# Nanobody design against a HicB family antitoxin

The target is a bacterial type II toxin-antitoxin system HicB family antitoxin: MKNIEMTAVFEPCDEGGFIAYVQEIPGINTQGETIEEAKENLADAVNLVFEEMRATIKKGRTSKLITQTMTFSF

The starting nanobody, numbered sequentially along its chain, is: QVQLQESGGGLVQAGGSLRLSCAASGNTSRIARMGWYRQAPGKERELVASIARDGRTKYADSVKGRFTISRDNAKNTVYLQMNSLKPEDTAVYYCAAKPLSRDGGGYYYDPNFPYWGQGTQVTVSS

Predicted structure:
């Protein structure tokens, strides 16, 4: 499988809408008026966090790092 | 801070085409989604199209099949190709962006667009 499956959680808010996060990745939070909007926002956030983490590794590490792409099965 | 600059608006006859551009500058590294909204006189501002940094798109039903949003991440620029224009597409078109915010040990992604351009007028004559 090329994509990693994760568990999205949607909590209804008293004033309407949903708070959303990924159970497996603490610390990323978003919202949406509907679950579909909240899913879209969650995907936006998670993808950018991963992009940022990959870029940080390249910029903050010494030139002696060896990197390889690996696929993990869950 | 993020600054957004629209260009490409103008007057066009019904059935014609226009291409809008929006260039983002400033702290652009955490912009996760950019989009276009429009507002006709006396109406509420409405989403036209948006595109995520990873290329996922969303369109209003009224423009599907006629408008195409695209993004050049290297230039921090989004484009709106508007084909088969109708008089009801006449509006001021605004570029908008929403960033991922980091607060201490976590991230927050506001569902609202906090950054807006000044707008560009699109007028479609019949």
């Amino acid at each position: 499988m090329k994509n990693i499956e994760m568990t999205a959680v949607f909590e209804p808010c008293d004033e309407g809408g949903f708070i959303a996060y990924v159970q497996e990745i603490p610390g990323i939070n978003t919202q949406g008026e509907t679950i579909e909007e909240a899913k879209e926002n969650l995907a936006d956030a998670v993808n950018l966090v991963f992009e940022e983490m990959r870029a940080t590794i390249k910029k903050g590490r010494t030139s002696k790092l060896i990197t390889q792409t690996m696929t993990f099965s869950f | 801070q993020v600054q957004l600059q629209e260009s490409g608006g103008g007057l066009v006859q019904a059935g014609g085409s226009l291409r809008l551009s929006c260039a983002a500058s400033g702290n652009t590294s955490r912009i996760a989604r950019m989009g276009w909204y429009r507002q006709a006189p006396g109406k509420e501002r409405e989403l036209v199209a948006s595109i995520a940094r990873d290329g996922r798109t969303k369109y209003a039903d009224s423009v599907k099949g006629r408008f195409t949003i695209s993004r050049d991440n290297a230039k921090n620029t989004v484009y709106l190709q508007m084909n088969s224009l109708k008089p009801e597409d006449t509006a001021v078109y605004y570029c908008a962006a929403k960033p991922l915010s980091r607060d201490g040990g976590g991230y927050y992604y506001d569902p609202n667009f906090p950054y807006w351009g000044q707008g560009t007028q699109v007028t479609v004559s019949s």

All structures and outcomes here are computed predictions for the binding interface, not measurements.

## CDR3 and its neighboring loops

The first candidate is L100F, in the binder's CDR3, where leucine packs against A45 and L48 of the target helix. Predicted binding strength is lower than for the starting design. The variant has no reliable docked position, and the phenyl ring may be too bulky for this patch.

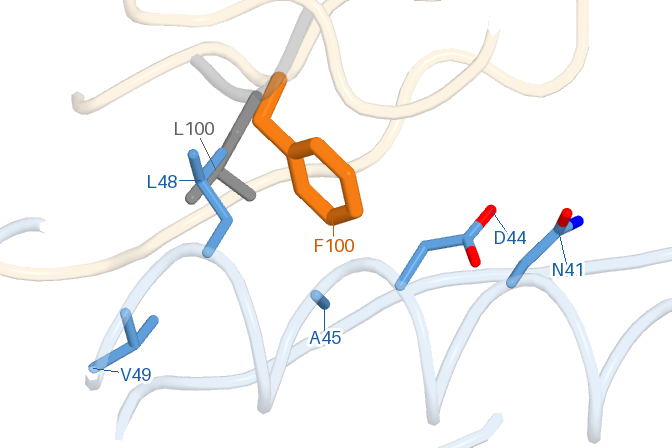
L100F near target A45, L48 and V49, with the old side chain gray, the new one orange and target residues blue. Here and below, any dashes link polar atoms that lie close in one sampled model; only those that persist from model to model count as bonds in the text.

P114A replaces a CDR3 proline that makes no lasting contact with the target. With the starting design as the baseline, it raises predicted affinity and is carried forward. Alanine makes no lasting contact either, so the contacts do not explain the gain.

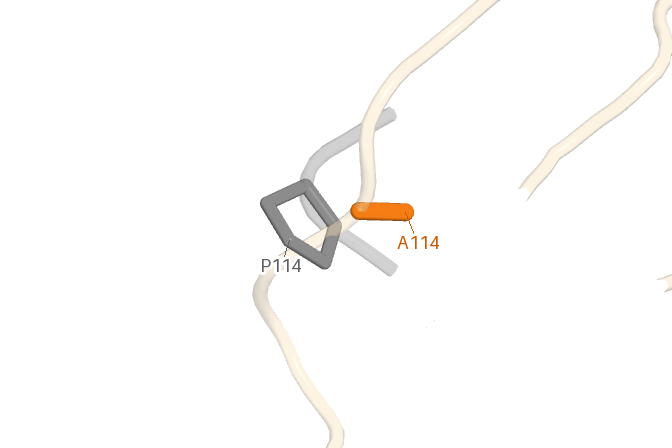
P114A, with no target residue near enough to draw.

R33N/R53I/K58R/P111H spans all three loops. Binder R33 forms salt bridges with target E40 and D44, and R53 with E51 while resting on L48. Binder K58 lies against target E40, and P111 against Q31 and N41. Relative to the best design so far, the changes make a far poorer predicted binder, with no dependable pose. Removing arginines that face an acidic helix is a plausible cause, though no change is isolated.

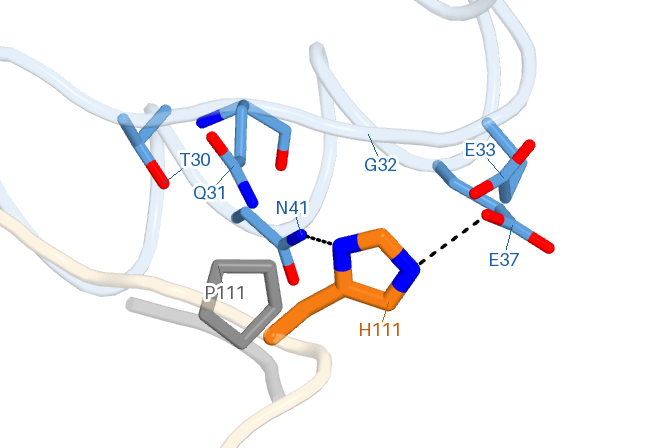
P111H near target T30, Q31 and N41.

In R30K/G106H/Y109N/N112S, the original binder R30 pairs with target E52, while G106 and N112 graze target G27 and Q31. Binder Y109 bonds through its backbone to target N29 and T30, packs against T30, N41, D44 and A45, and hydrogen-bonds to D44. Binding strength seems lower in the model than for the best design so far. K30 loses the salt bridge, H106 still grazes G27, and S112 makes no stable contact. N109 touches target T30 and Q31 but no longer reaches the helix, a likely part of the cost.

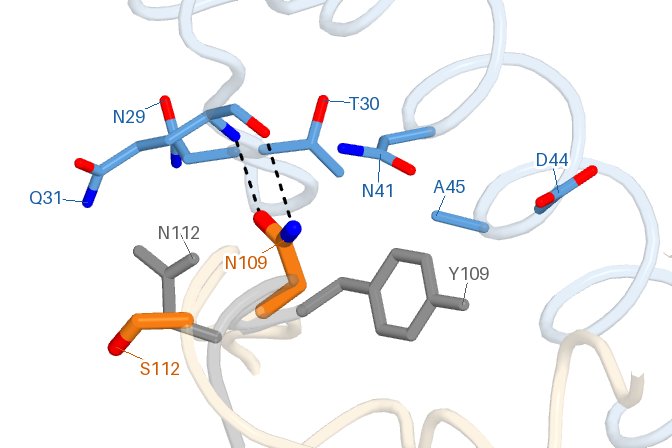
Y109N and N112S near target N29, T30, Q31 and D44.

L100V shortens the binder side chain on target A45 and L48. Against the best design so far, it raises predicted affinity and is kept. Valine holds both contacts, and binder R30, A32 and Y107 gain packing on target L48, D44 and E52, respectively. Taken with L100F, this suggests that a compact hydrophobic residue lets the surrounding loops settle closer.

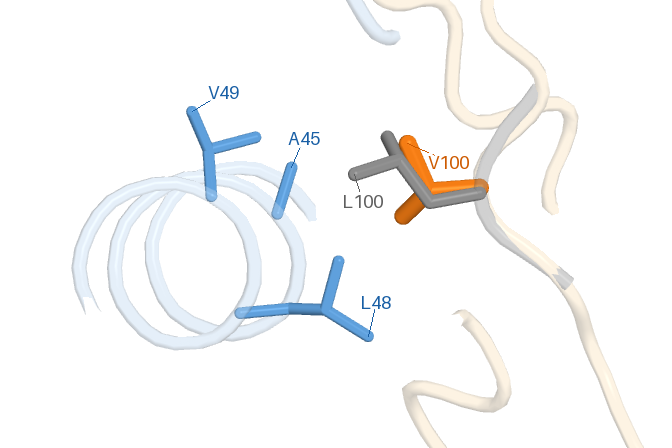
L100V near target A45, L48 and V49.

## CDR3 along the target strand

D110Y replaces a binder aspartate that only brushes target Q31. It yields a much poorer predicted binder than the best design so far. No trustworthy pose emerges, and so light an original contact does not explain the drop.

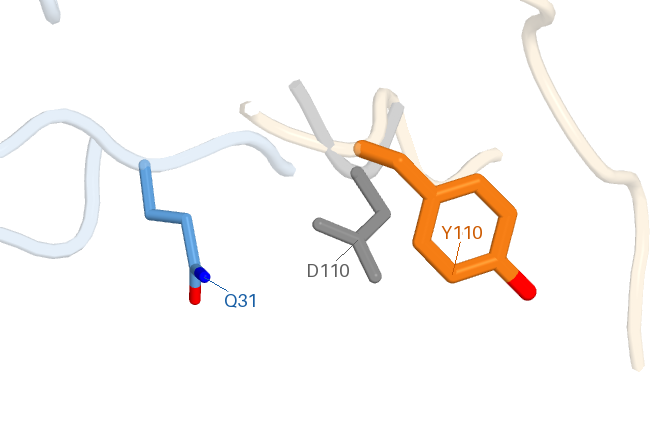
D110Y beside target Q31.

Y107K changes a binder tyrosine that pairs its backbone with target G27 and N29, packs on V49 and E52, and hydrogen-bonds to E52. Computed binding strength is far lower than for the best design so far, and the placement is uncertain. Lysine could complement E52 in charge, but probably cannot replace the ring's broad packing surface.

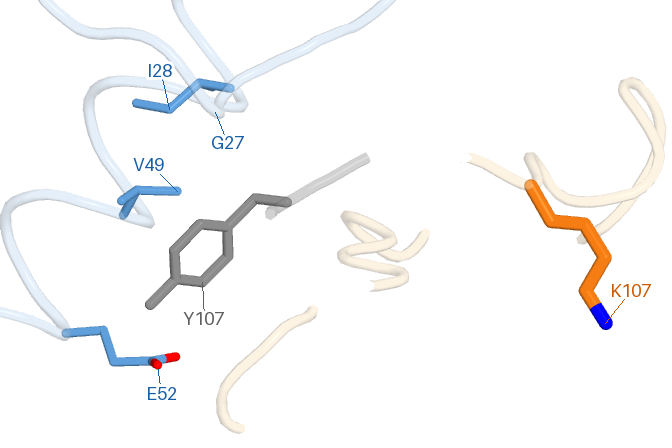
Y107K laid onto the earlier design's pose, near target G27, I28, V49 and E52.

P111Y alters the binder proline resting on target Q31 and N41. With the best design so far as the baseline, it sharply lowers predicted affinity. The variant does not dock convincingly, perhaps because tyrosine crowds the site or releases the bend that proline imposes.

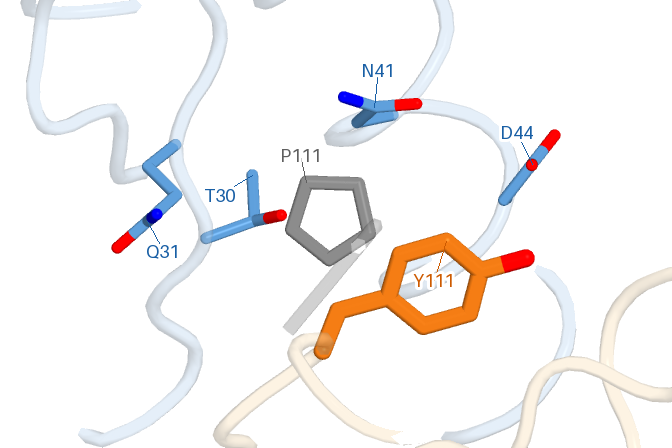
P111Y laid onto the earlier design's pose, near target Q31 and N41.

## The helix face and the adjoining strand

In R30H/R53G/Y108F/Y109F, both original binder arginines touch target L48, with R30 bridging to E52 and R53 to E51. Binder Y108 packs on target N29 and hydrogen-bonds to Q31, while Y109 spans strand and helix. The changes make a far poorer predicted binder than the best design so far. H30 only hydrogen-bonds to E52, and G53 loses contact. Both phenylalanines keep their packing but lack the hydroxyl bonds to target Q31 and D44. Lost polar pairing probably matters, though the blame cannot be divided.

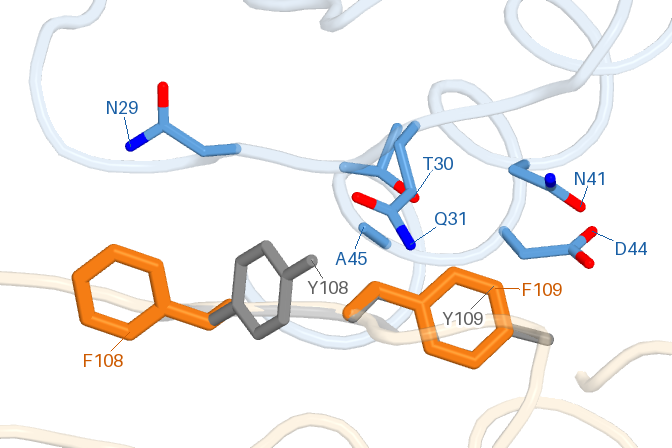
Y108F and Y109F near target N29, Q31 and D44.

R30K/R33S/R56N/Y109F replaces the binder arginines that pair with target E52 (R30) and with E40 and D44 (R33 and R56), plus the tyrosine bonded to D44. Modelled binding strength falls far below that of the best design so far. No pose is reliable, which may reflect the combined loss of partners for the helix's acidic side chains.

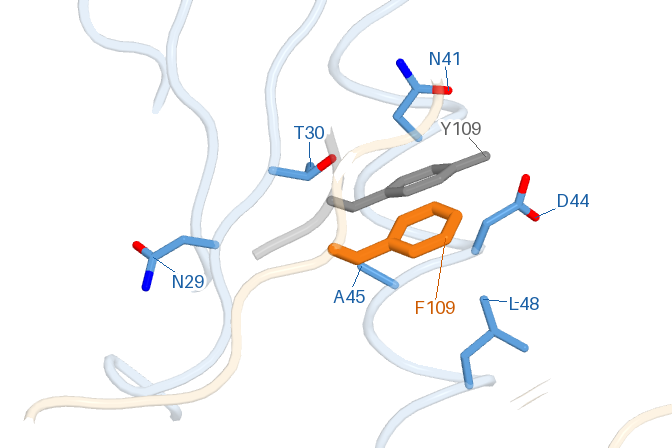
Y109F near target N41, D44 and A45.

D54N changes a binder CDR2 aspartate that packs against target N47 and hydrogen-bonds to it. Against the best design so far, it greatly lowers predicted affinity. Asparagine only skims N47, and binder R33 loses its salt bridge to target E40, although binder D110 gains a bond to target Q31. The carboxylate may both accept N47's hydrogen bond better and help position nearby binder arginines.

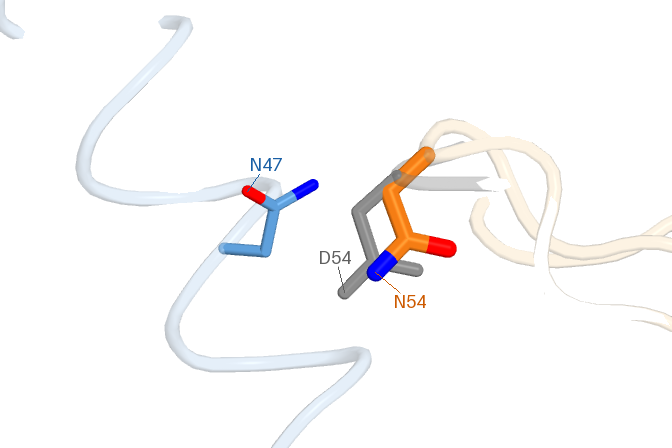
D54N beside target N47.

R33H/R102H/Y108N/Y109N replaces binder R33, paired with target E40 and D44, and R102, paired with E52. It also replaces the tyrosines lying along target N29 to Q31. The result is a much poorer predicted binder than the best design so far, without a credible pose. Charge and aromatic surface disappear together, and either could be responsible.

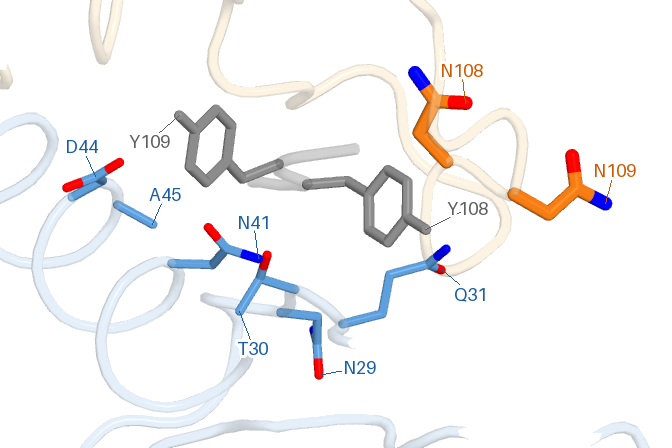
Y108N and Y109N laid onto the earlier design's pose, near target N29, T30 and Q31.

## The edges of the interface

I31L/S101T/G106E/D110Y changes lightly engaged binder positions. I31, G106 and D110 graze target L48, G27 and Q31, respectively, and S101 has no stable contact. Predicted binding strength is higher than for the best design so far, and the whole set is carried forward.

Binder E106 now packs on target G27 and hydrogen-bonds to N29, and Y110 packs on Q31, while L31 and T101 remain peripheral. Elsewhere, binder K98 gains a bond to target N41, and Y108 loses its bond to Q31. Wider coverage of the strand may help, but no single change can be credited. D110Y alone fared badly, so its effect appears to depend on the accompanying changes.

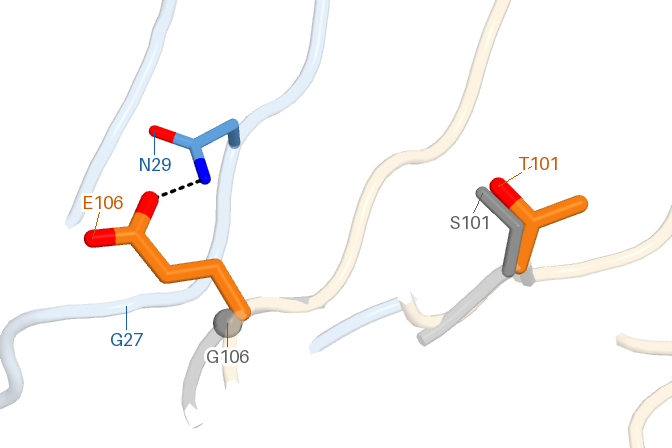
G106E and S101T, with target G27 and N29.

R53K swaps the binder arginine that packs on target L48 and E51 and forms a salt bridge with E51. It keeps predicted affinity about level with the best design so far and is not adopted. Lysine gives up L48 but retains the salt bridge, suggesting that positive charge is the main requirement here.

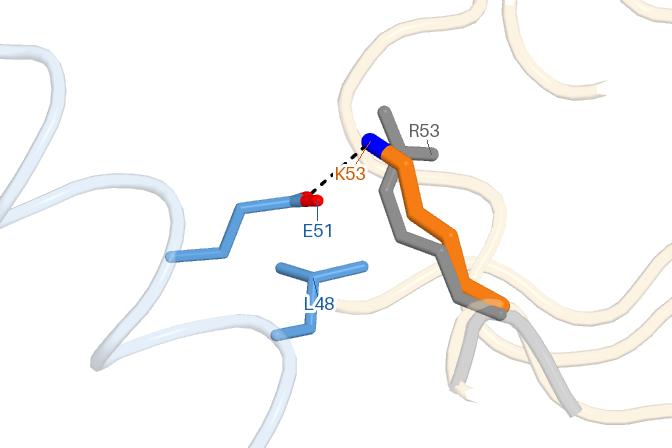
R53K near target L48 and E51.

## The tyrosines between strand and helix

Y108I replaces the binder ring that packs on target N29. Relative to the best design so far, it makes a far poorer predicted binder. Isoleucine hardly reaches N29, and a hydrogen bond from binder Y107's backbone to that residue disappears. The flat ring probably helps hold the loop against the strand.

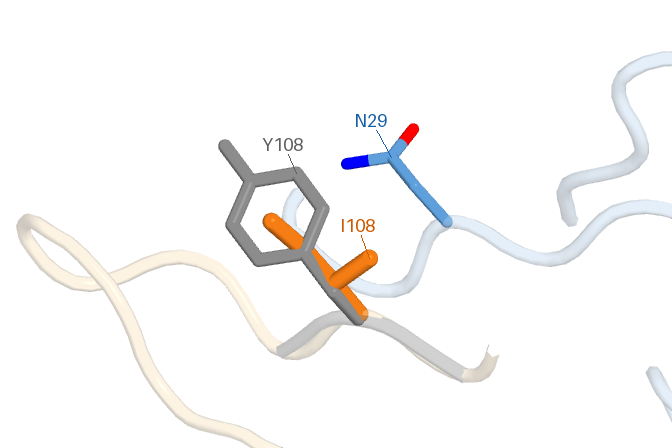
Y108I beside target N29.

In R30N/D54N/Y107R/Y109F, the original binder R30 pairs with target E52 and D54 bonds to N47. Binder Y107 and Y109 pair with the target's backbone and bond to E52 and D44, respectively. Computed binding strength is far lower than for the best design so far, and the docking is unresolved. D54N was costly alone and may account for much of this, though losing the ring at 107 could contribute.

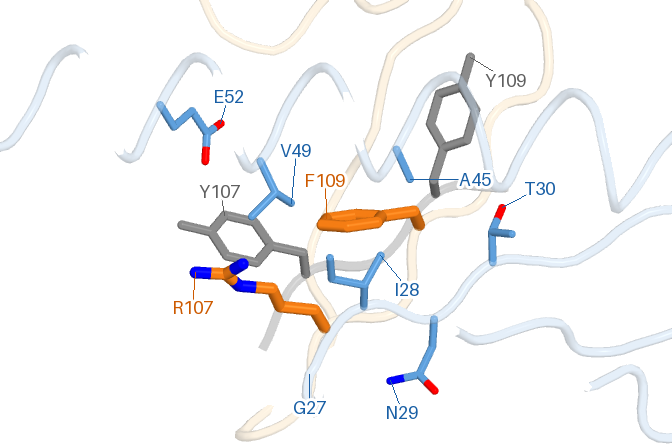
Y107R and Y109F near target N29, A45, V49 and E52.

Y109S changes the binder tyrosine that now pairs its backbone with target N29 and Q31, packs on T30, N41, D44 and A45, and bonds to D44. With the best design so far as the baseline, it lowers predicted affinity. Serine keeps the backbone pairing and the T30 contact but falls short of the helix, so strand pairing alone seems unable to make up for the ring.

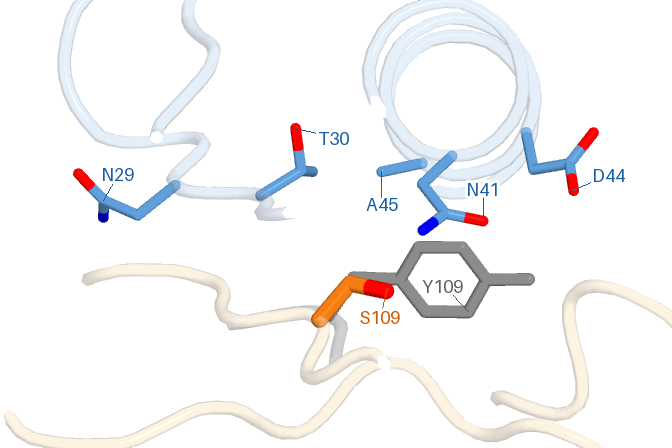
Y109S near target T30, N41, D44 and A45.

Y109H puts a smaller ring in place of the same strand-to-helix tyrosine. It too makes a poorer predicted binder than the best design so far. Histidine retains the backbone pairing and packs on target T30, N41 and A45, but loses D44. Tyrosine's length and hydroxyl probably both help it reach that aspartate.

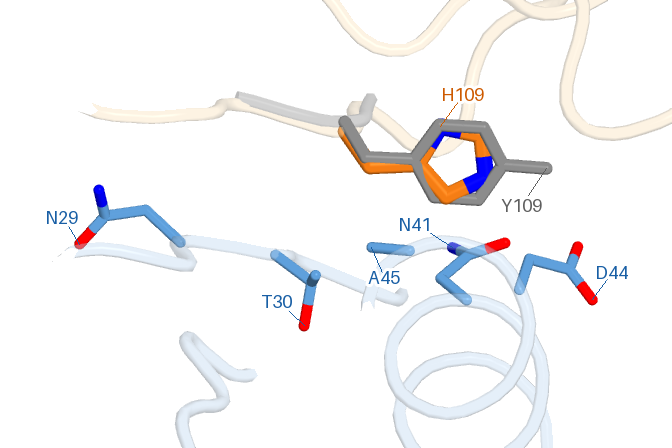
Y109H near target T30, N41, D44 and A45.

## What the target wants from a binder

The best design overall carries I31L/L100V/S101T/G106E/D110Y/P114A. It is predicted to bind far better than the starting nanobody, with moderate confidence in the modelled interface.

Its sequence is: QVQLQESGGGLVQAGGSLRLSCAASGNTSRLARMGWYRQAPGKERELVASIARDGRTKYADSVKGRFTISRDNAKNTVYLQMNSLKPEDTAVYYCAAKPVTRDGGEYYYYPNFAYWGQGTQVTVSS

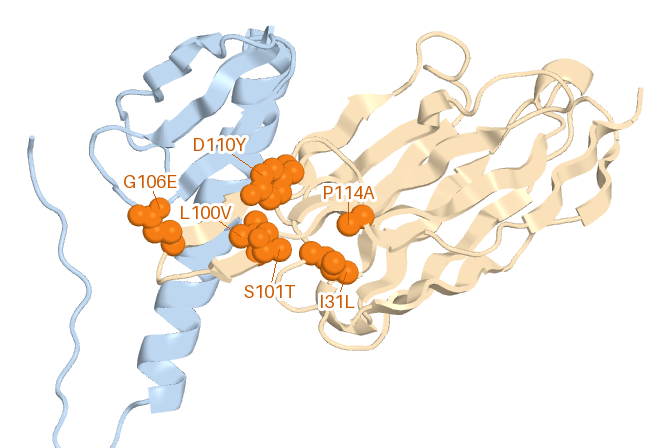
The final complex, with the target pale blue, the binder pale orange and side chains that differ from the start as orange spheres.

The predictions favor a CDR3 that pairs its backbone with target G27, N29 and Q31 and keeps tyrosines at binder positions 107, 108 and 109. Y107 covers target I28 and V49, Y108 lies on N29, and Y109 reaches across to D44. Binder position 100 suits a small hydrophobic residue against target A45 and L48, and proline is preferred at 111.

Along the helix, the predictions favor positive side chains facing target E40, D44, E51 and E52. Binder R30, R33, R53, R56 and K58 supply these, and lysine serves about equally well at 53. Target N47 favors aspartate at binder position 54.

The predictions argue against bulky rings at binder positions 100 and 111, nonaromatic replacements for the three tyrosines, histidine at 109 and asparagine at 54. Stripping out the arginines also looks costly, although that evidence comes from combined changes. Lightly engaged positions offer room for predicted gains, but Y110 is favored only together with the changes that accompanied it.